The target is a DUF4156 domain-containing protein from Agarivorans.

Target sequence: MKKTLLVASAIALLGACSSSAPEQNQGVMITEKSTDVVDCNILGVFNVDPQSLDSDSGKQELSQRVISLKGNAVQLIPLTTAEPELVSAHVYQCPEAS

Starting binder sequence: SLKEKIERIADLIVRKGGDELRRKMSSLSEEARRKALINIAYRIYNQQYGGDEKLPALYGESSEEEIEALKIIQAFLKRNPPSPEEIREAVERQ

Structure prediction before any mutation:
């Protein structure tokens, strides 16, 4: 009786562990994946220092720049050929993201 | 090269837009229009062929005129989307 409830719960949990949601900051979705912005309109591009992305204040500044362009999402794309190393921020207006 | 493929898609957008797109962007500088076209063409290429890991970086920040051009071009393409076949032909025909 008590043991028949255990099997169904364990299977449901395995699916949840395989995905990670993109980070949110001040209502701005921050992602590295182009699939997260596939249905969005690009609004502009700017470069960011990758060290700024390691701090909460740097991420808040990033989100504020996105909002100033009237965006609600940003895709971060590392520039492997830049010197010094930079990250390209592609700003989007997404319809209500699910 | 990837740059050439992206430029061919930008040329496809210009051909599809014709006089309508040219008139709507007539007050914007040629540089702003070209950068906006390249950014949108890059996105179109990436959606059809793409992985995220090997992106040609488009350097520099967007100007106000480029942002306006992006809005105009994207609105046109929502009404007149290129087909996957049109994109492939543009990329592969030269």
């Amino acid at each position: 009786m008590k043991k028949t409830l255990l099997v169904a719960s364990a299977i449901a949990l395995l699916g949840a562990c395989s995905s990670s949601a993109p980070e949110q900051n001040q209502g701005v979705m921050i992602t590295e994946k182009s699939t997260d912005v596939v249905d969005c309109n690009i609004l502009g591009v700017f470069n960011v220092d990758p060290q700024s992305l390691d701090s909460d204040s740097g991420k808040q500044e990033l989100s504020q720049r996105v909002i100033s362009l009237k965006g609600n999402a940003v895709q971060l794309i590392p520039l492997t050929t830049a010197e010094p190393e930079l990250v390209s921020a592609h700003v989007y207006q997404c319809p209500e993201a699910s | 090269s990837l740059k050439e493929k992206i430029e061919r898609i930008a040329d496809l957008i210009v051909r599809k837009g014709g006089d309508e797109l040219r008139r709507k962007m007539s007050s914007l500088s040629e540089e702003a229009r070209r950068k906006a076209l390249i950014n949108i063409a890059y996105r179109i290429y990436n959606q059809q062929y793409g992985g995220d890991e090997k992106l040609p970086a488009l350097y520099g920040e967007s100007s106000e005129e480029e942002i306006e051009a992006l809005k105009i071009i994207q609105a046109f393409l929502k009404r007149n989307p290129p087909s996957p076949e049109e994109i492939r032909e543009a990329v592969e025909r030269q």

Every structure and outcome here comes from computational prediction, and none has been measured in the lab.

The first candidate makes two swaps in the starting binder, R43I and D52E. R43, on helix 3, hydrogen-bonds to the backbone of target V37, V38 and C40 and rests against target Y92. D52, in a loop, lies against target K33 and S34 and hydrogen-bonds to both the backbone and side chain of S34. The pair is predicted to be harmful, so the starting design remains the current lead. The candidate has no reliable placement on the target. Isoleucine cannot supply arginine's side-chain hydrogen bonds, though either swap could be responsible.

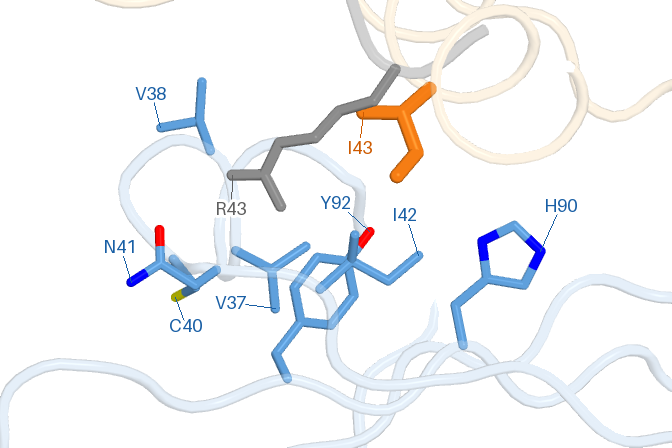
R43I, with the old side chain in gray, the new one in orange, and target residues including V37, V38, C40 and Y92 in blue. Throughout, dashed lines are the polar contacts of just the one model drawn; some don't hold up in repeat predictions, and the text doesn't count them.

The next candidate combines D52S, at the aspartate bonded to target S34, with K78R, at a helix 4 lysine that grazes target N41. Predicted binding is weaker, and neither swap is kept. No clear binding mode emerges. Serine may be too short to replace aspartate, but its effect cannot be separated from that of K78R.

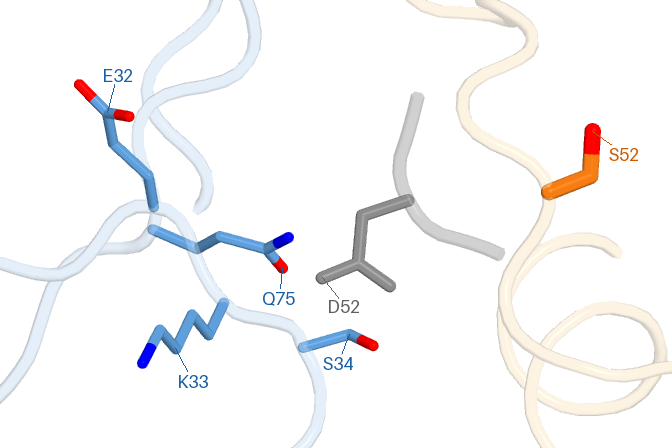
D52S, overlaid on the earlier design's pose, near target E32, K33, S34 and Q75.

A57L and E61R both alter the binder's loop. A57 touches target L79, while E61 lies against target F46 and forms a salt bridge with target R65. The result is a large predicted loss, and the current lead stands. The complex cannot be modelled with confidence. Putting a positive charge beside target R65 is a plausible cause, although the bulkier leucine may contribute.

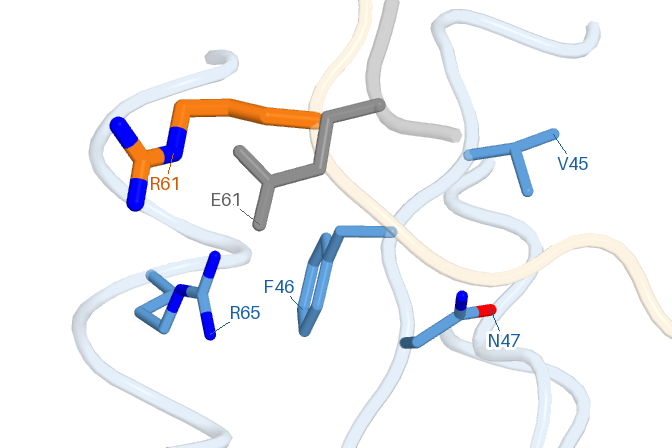
E61R, overlaid on the earlier design's pose, with target F46 and R65.

Y42F removes the hydroxyl from a helix 3 ring that sits against target H90, and Y59P replaces a loop tyrosine touching target L79. Together they give a predicted gain and become part of the current lead. F42 contacts target I77 as well as H90, while P59 only brushes target L79. Phenylalanine may suit this partly nonpolar patch, and proline may stiffen the loop.

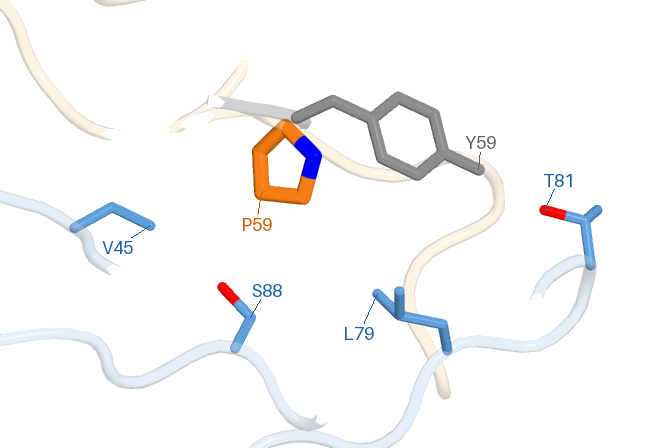
Y59P among target V45, L79, T81 and S88.

F42Y, on its own, restores the hydroxyl to the ring lying against target I77 and H90. This is predicted to be harmful, so F42 stays. Tyrosine keeps both neighbors, but binder D52 loses its contact with target K33 and its hydrogen bonds to S34. The hydroxyl may shift how the binder sits, with the cost appearing at another residue.

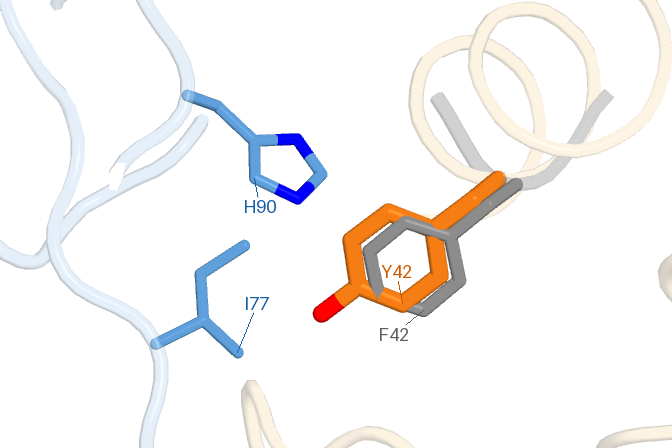
F42Y beside target I77 and H90.

D52E lengthens the acid bonded to target S34, and E61L replaces the glutamate that meets target F46 and R65. Predicted binding is much weaker, and both swaps are dropped. There is no dependable pose to inspect. Leucine cannot form the salt bridge, and glutamate's extra carbon may misalign the hydrogen bonds at binder position 52.

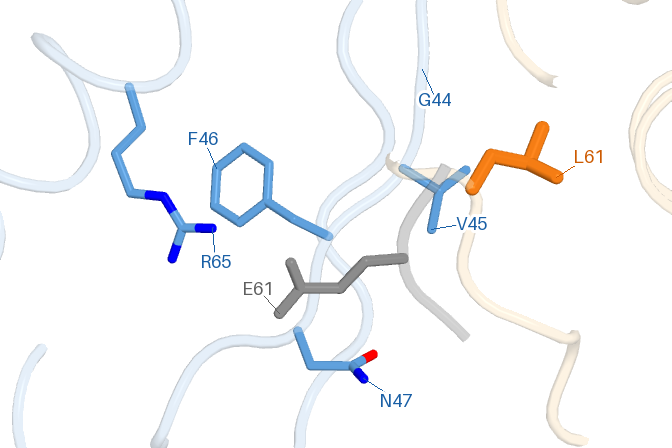
E61L, overlaid on the earlier design's pose, near target F46, N47 and R65.

A57E places an acid at a loop position that, in the current lead, only skims target T81. The swap is predicted to be helpful and is carried forward. E57 makes marginal contact with target L79, and binder K78 loses a hydrogen bond to target N41. These contacts do not explain the gain.

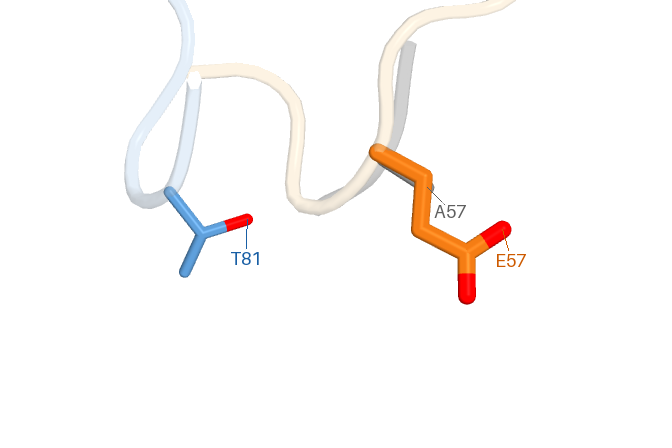
A57E near target T81.

E53R reverses the charge of a loop residue that grazes target I77. It comes with L55F, at a leucine that nestles against target I77 and L79 while its backbone hydrogen-bonds to target P78 and T80. The candidate shows a predicted loss and is set aside. F55 keeps the backbone bonds but loses the side-chain packing, and R53 remains peripheral. Binder R43 gains contact with target I42, while binder P59 leaves target S88. The aromatic ring may fit less well than leucine, though the charge reversal could also matter.

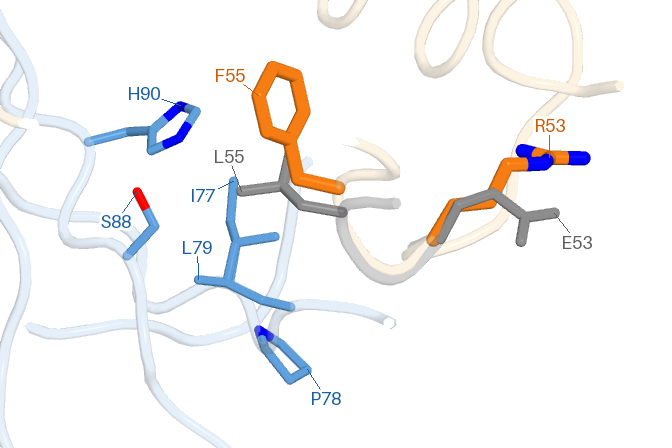
L55F and E53R with target I77, P78, L79, S88 and H90.

D52Y and L58F enlarge two loop residues: the aspartate at target K33 and S34, and a leucine touching target N47, L79 and L86. They are predicted to be very harmful, leaving the current lead unchanged. Y52 finds no stable partner, and F58 only brushes target L86. Binder K54 and P59 also lose contact with target L79 and S88, respectively, which suggests that the added bulk unsettles the loop.

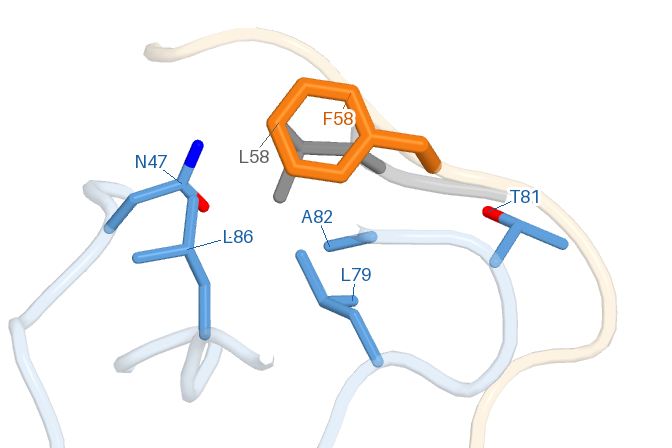
L58F near target N47, L79 and L86.

K35R changes a helix 3 residue with no consistent target contact, and G51V adds a side chain at a loop glycine just within reach of target S34. Predicted binding is stronger, and this candidate becomes the current lead. R35 still stays off the target and V51 still only grazes it, so the contacts offer no explanation. An effect on the binder's own shape is possible.

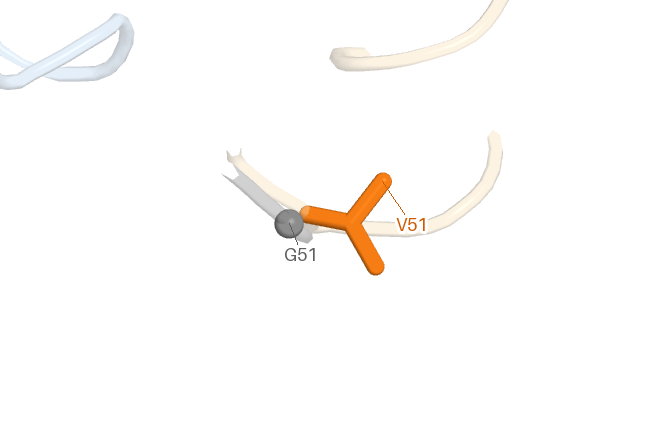
G51V, with no target residue close enough to be drawn.

F42Y, at the ring touching target I77, is now paired with S62V. S62, in the loop, lies against target G44 and hydrogen-bonds to the backbone of target V45 through both its own backbone and its hydroxyl. The predicted loss is large, and neither swap is adopted. Y42 still touches target I77, but V62 rests on target V45 without either bond, and binder E61 loses target F46 and R65. Valine lacks the hydroxyl and may displace this stretch of loop, adding to any cost from tyrosine.

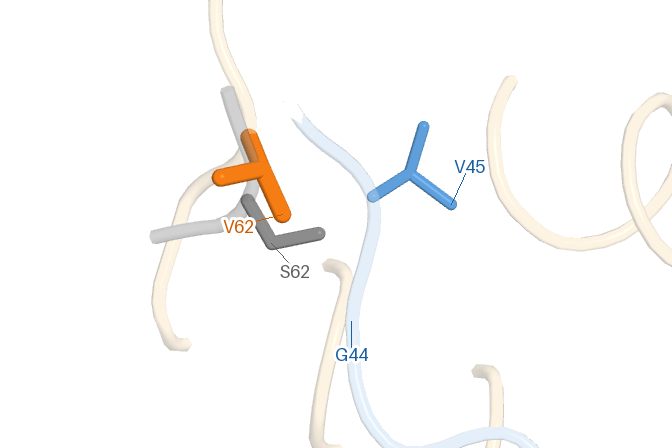
S62V beside target G44 and V45.

Q47N shortens a helix 3 side chain that leans on target V38. The swap is predicted to be harmless but brings no clear gain, so the current lead keeps Q47. N47 makes only light contact with target S34 and V38, suggesting that the glutamine's packing contributes little.

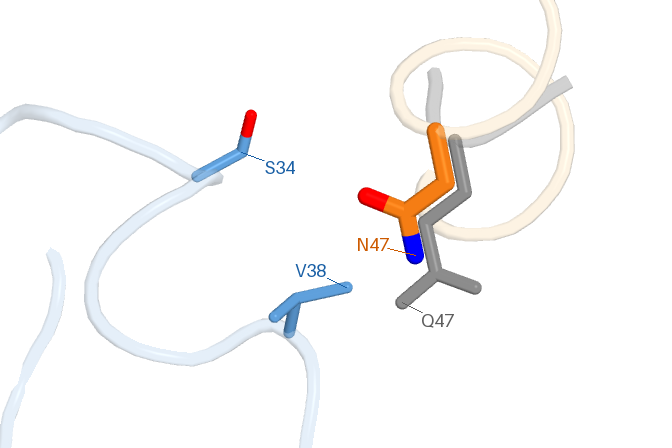
Q47N near target S34 and V38.

D52Y is tried alone, replacing the aspartate that touches target K33 and bonds to S34. Predicted binding is far weaker, and D52 is retained. Tyrosine lies against target S34 without the hydrogen bonds. Binder E57 gains contact with target L79, but binder K54 loses target P78 and T80, and binder L55 loses its backbone bond to P78. The aspartate probably helps hold the neighboring loop in position.

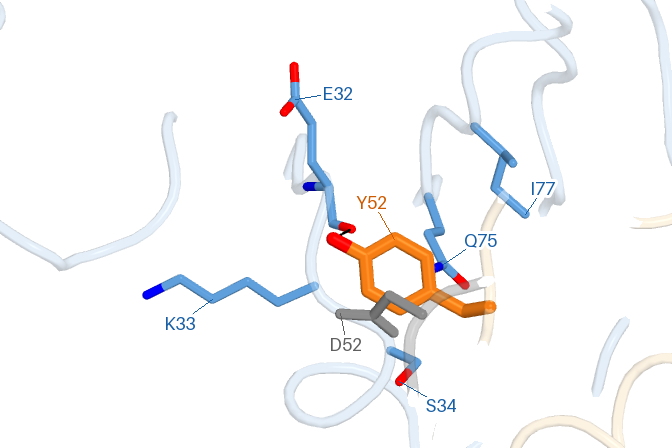
D52Y with target K33, S34, Q75 and I77.

S62F replaces the serine that touches target G44 and bonds to V45, while K78L replaces a lysine that now hydrogen-bonds to target N41. The pair is predicted to be very harmful and is discarded. F62 rests on target V45 and keeps the backbone-to-backbone bond, but the hydroxyl's bond is gone, and L78 hardly reaches target N41. Either lost polar contact could contribute.

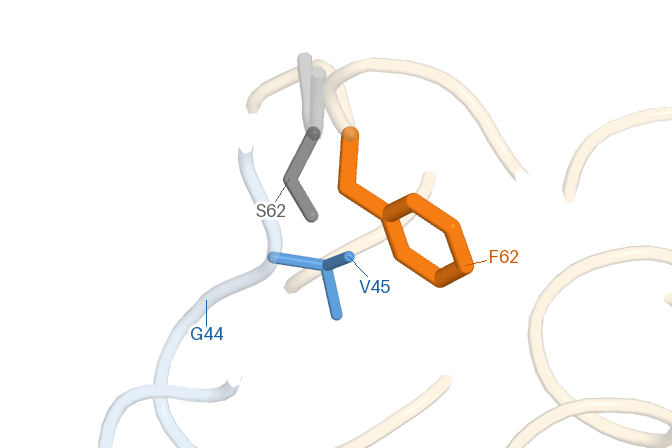
S62F beside target G44 and V45.

R43W changes the arginine that touches target Y92 and bonds to the backbone of target V37, V38 and C40. Alongside it, Q74K changes a helix 4 glutamine that lies against target N41 and I42 and bonds to the I42 backbone. A large predicted loss follows, and the current lead holds. The candidate cannot be placed reliably. Both original side chains probably match the target's backbone groups in ways their replacements cannot, but their shares of the loss are unknown.

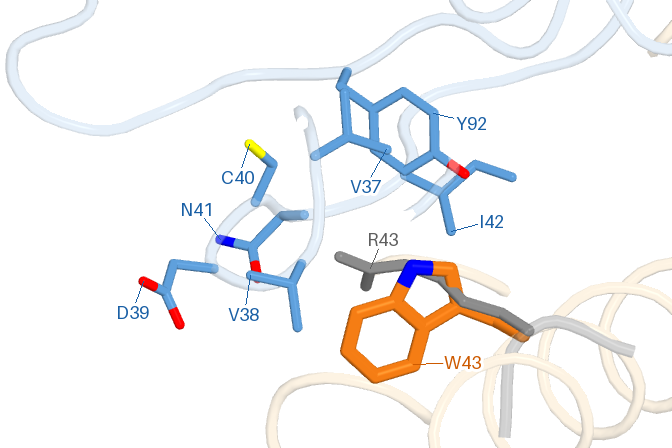
R43W, overlaid on the earlier design's pose, near target V37, V38, C40 and Y92.

N39I changes a helix 3 residue in faint contact with target I42, V45 and H90, and L70N changes a helix 4 residue that skims target I42, L43 and G44. The pair is predicted to be helpful and joins the current lead. I39 packs against target I42 and V45, while N70 touches target I42 and hydrogen-bonds to the backbone of L43. Binder I67 also gains contact with target L43. The gain may reflect a better match of nonpolar side chain to nonpolar surface and of amide to exposed backbone, though neither swap is tested alone.

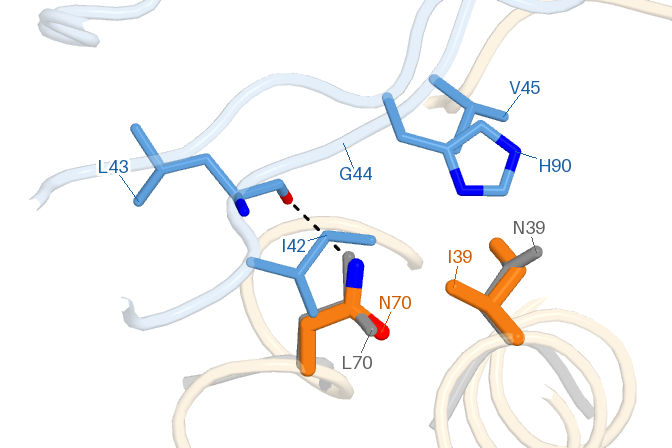
L70N and N39I with target I42, L43, G44, V45 and H90.

Another candidate couples F42Y, at the ring against target I77 and H90, with S62L, at the serine engaging target G44 and V45. Predicted binding is much weaker, so both are left out. Y42 keeps only target I77, and L62 grazes target G44 with no bonds to V45. Binder I39 loses target V45, binder L55 loses target L79, and binder N70 loses its bond to target L43. Such scattered losses suggest that the whole binder shifts.

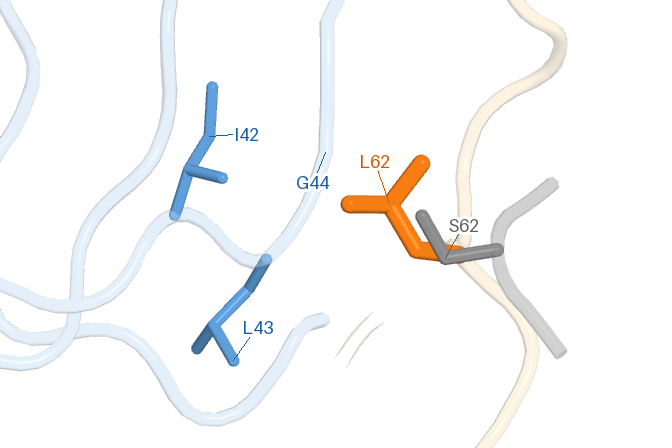
S62L, with the old binder overlaid on the new pose, near target I42, L43 and G44.

I40K puts a charge at a helix 3 isoleucine that has only slight contact with target I42. It is predicted to be very harmful, and I40 stays. No trustworthy pose results. So small a contact hardly explains the loss; the isoleucine may instead support the binder's own fold.

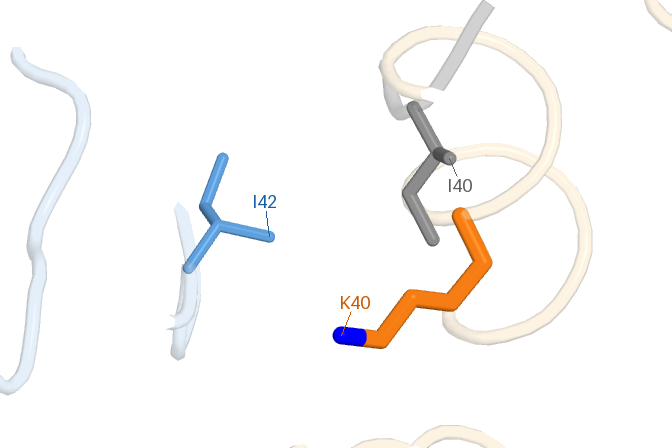
I40K near target I42.

The best design overall carries K35R, N39I, Y42F, G51V, A57E, Y59P and L70N. Its interface is modelled with confidence, and its predicted binding is far stronger than that of the starting design.

Final binder sequence: SLKEKIERIADLIVRKGGDELRRKMSSLSEEARRRALIIIAFRIYNQQYGVDEKLPELPGESSEEEIEANKIIQAFLKRNPPSPEEIREAVERQ

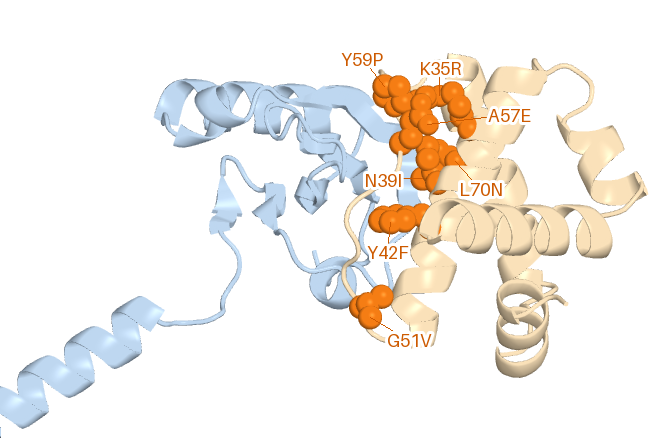
The final complex, with the target in pale blue, the binder in pale orange, and side chains that differ from the start as orange spheres.

The predictions favor a binder that hydrogen-bonds to this target's exposed backbone. That means arginine at binder position 43 for target V37 and C40, aspartate at 52 for target S34, serine at 62 for target V45, asparagine at 70 for target L43, and glutamine at 74 for target I42. Around these, they favor isoleucine at 39 against target I42 and V45, phenylalanine at 42 against target I77 and H90, and glutamate at 61 opposite target R65. Leucine at 55 packs against target I77 and L79 while its backbone pairs with target P78 and T80. Among these preferences, single swaps support binder F42 and D52, and the rest are inferred from paired swaps and contacts.

The predictions tolerate a shorter amide at binder position 47, but argue against tyrosine at 42 or 52 and lysine at 40. Candidates that put a larger nonpolar residue at 62, or that replace binder R43, D52 or E61, are consistently predicted to bind more weakly.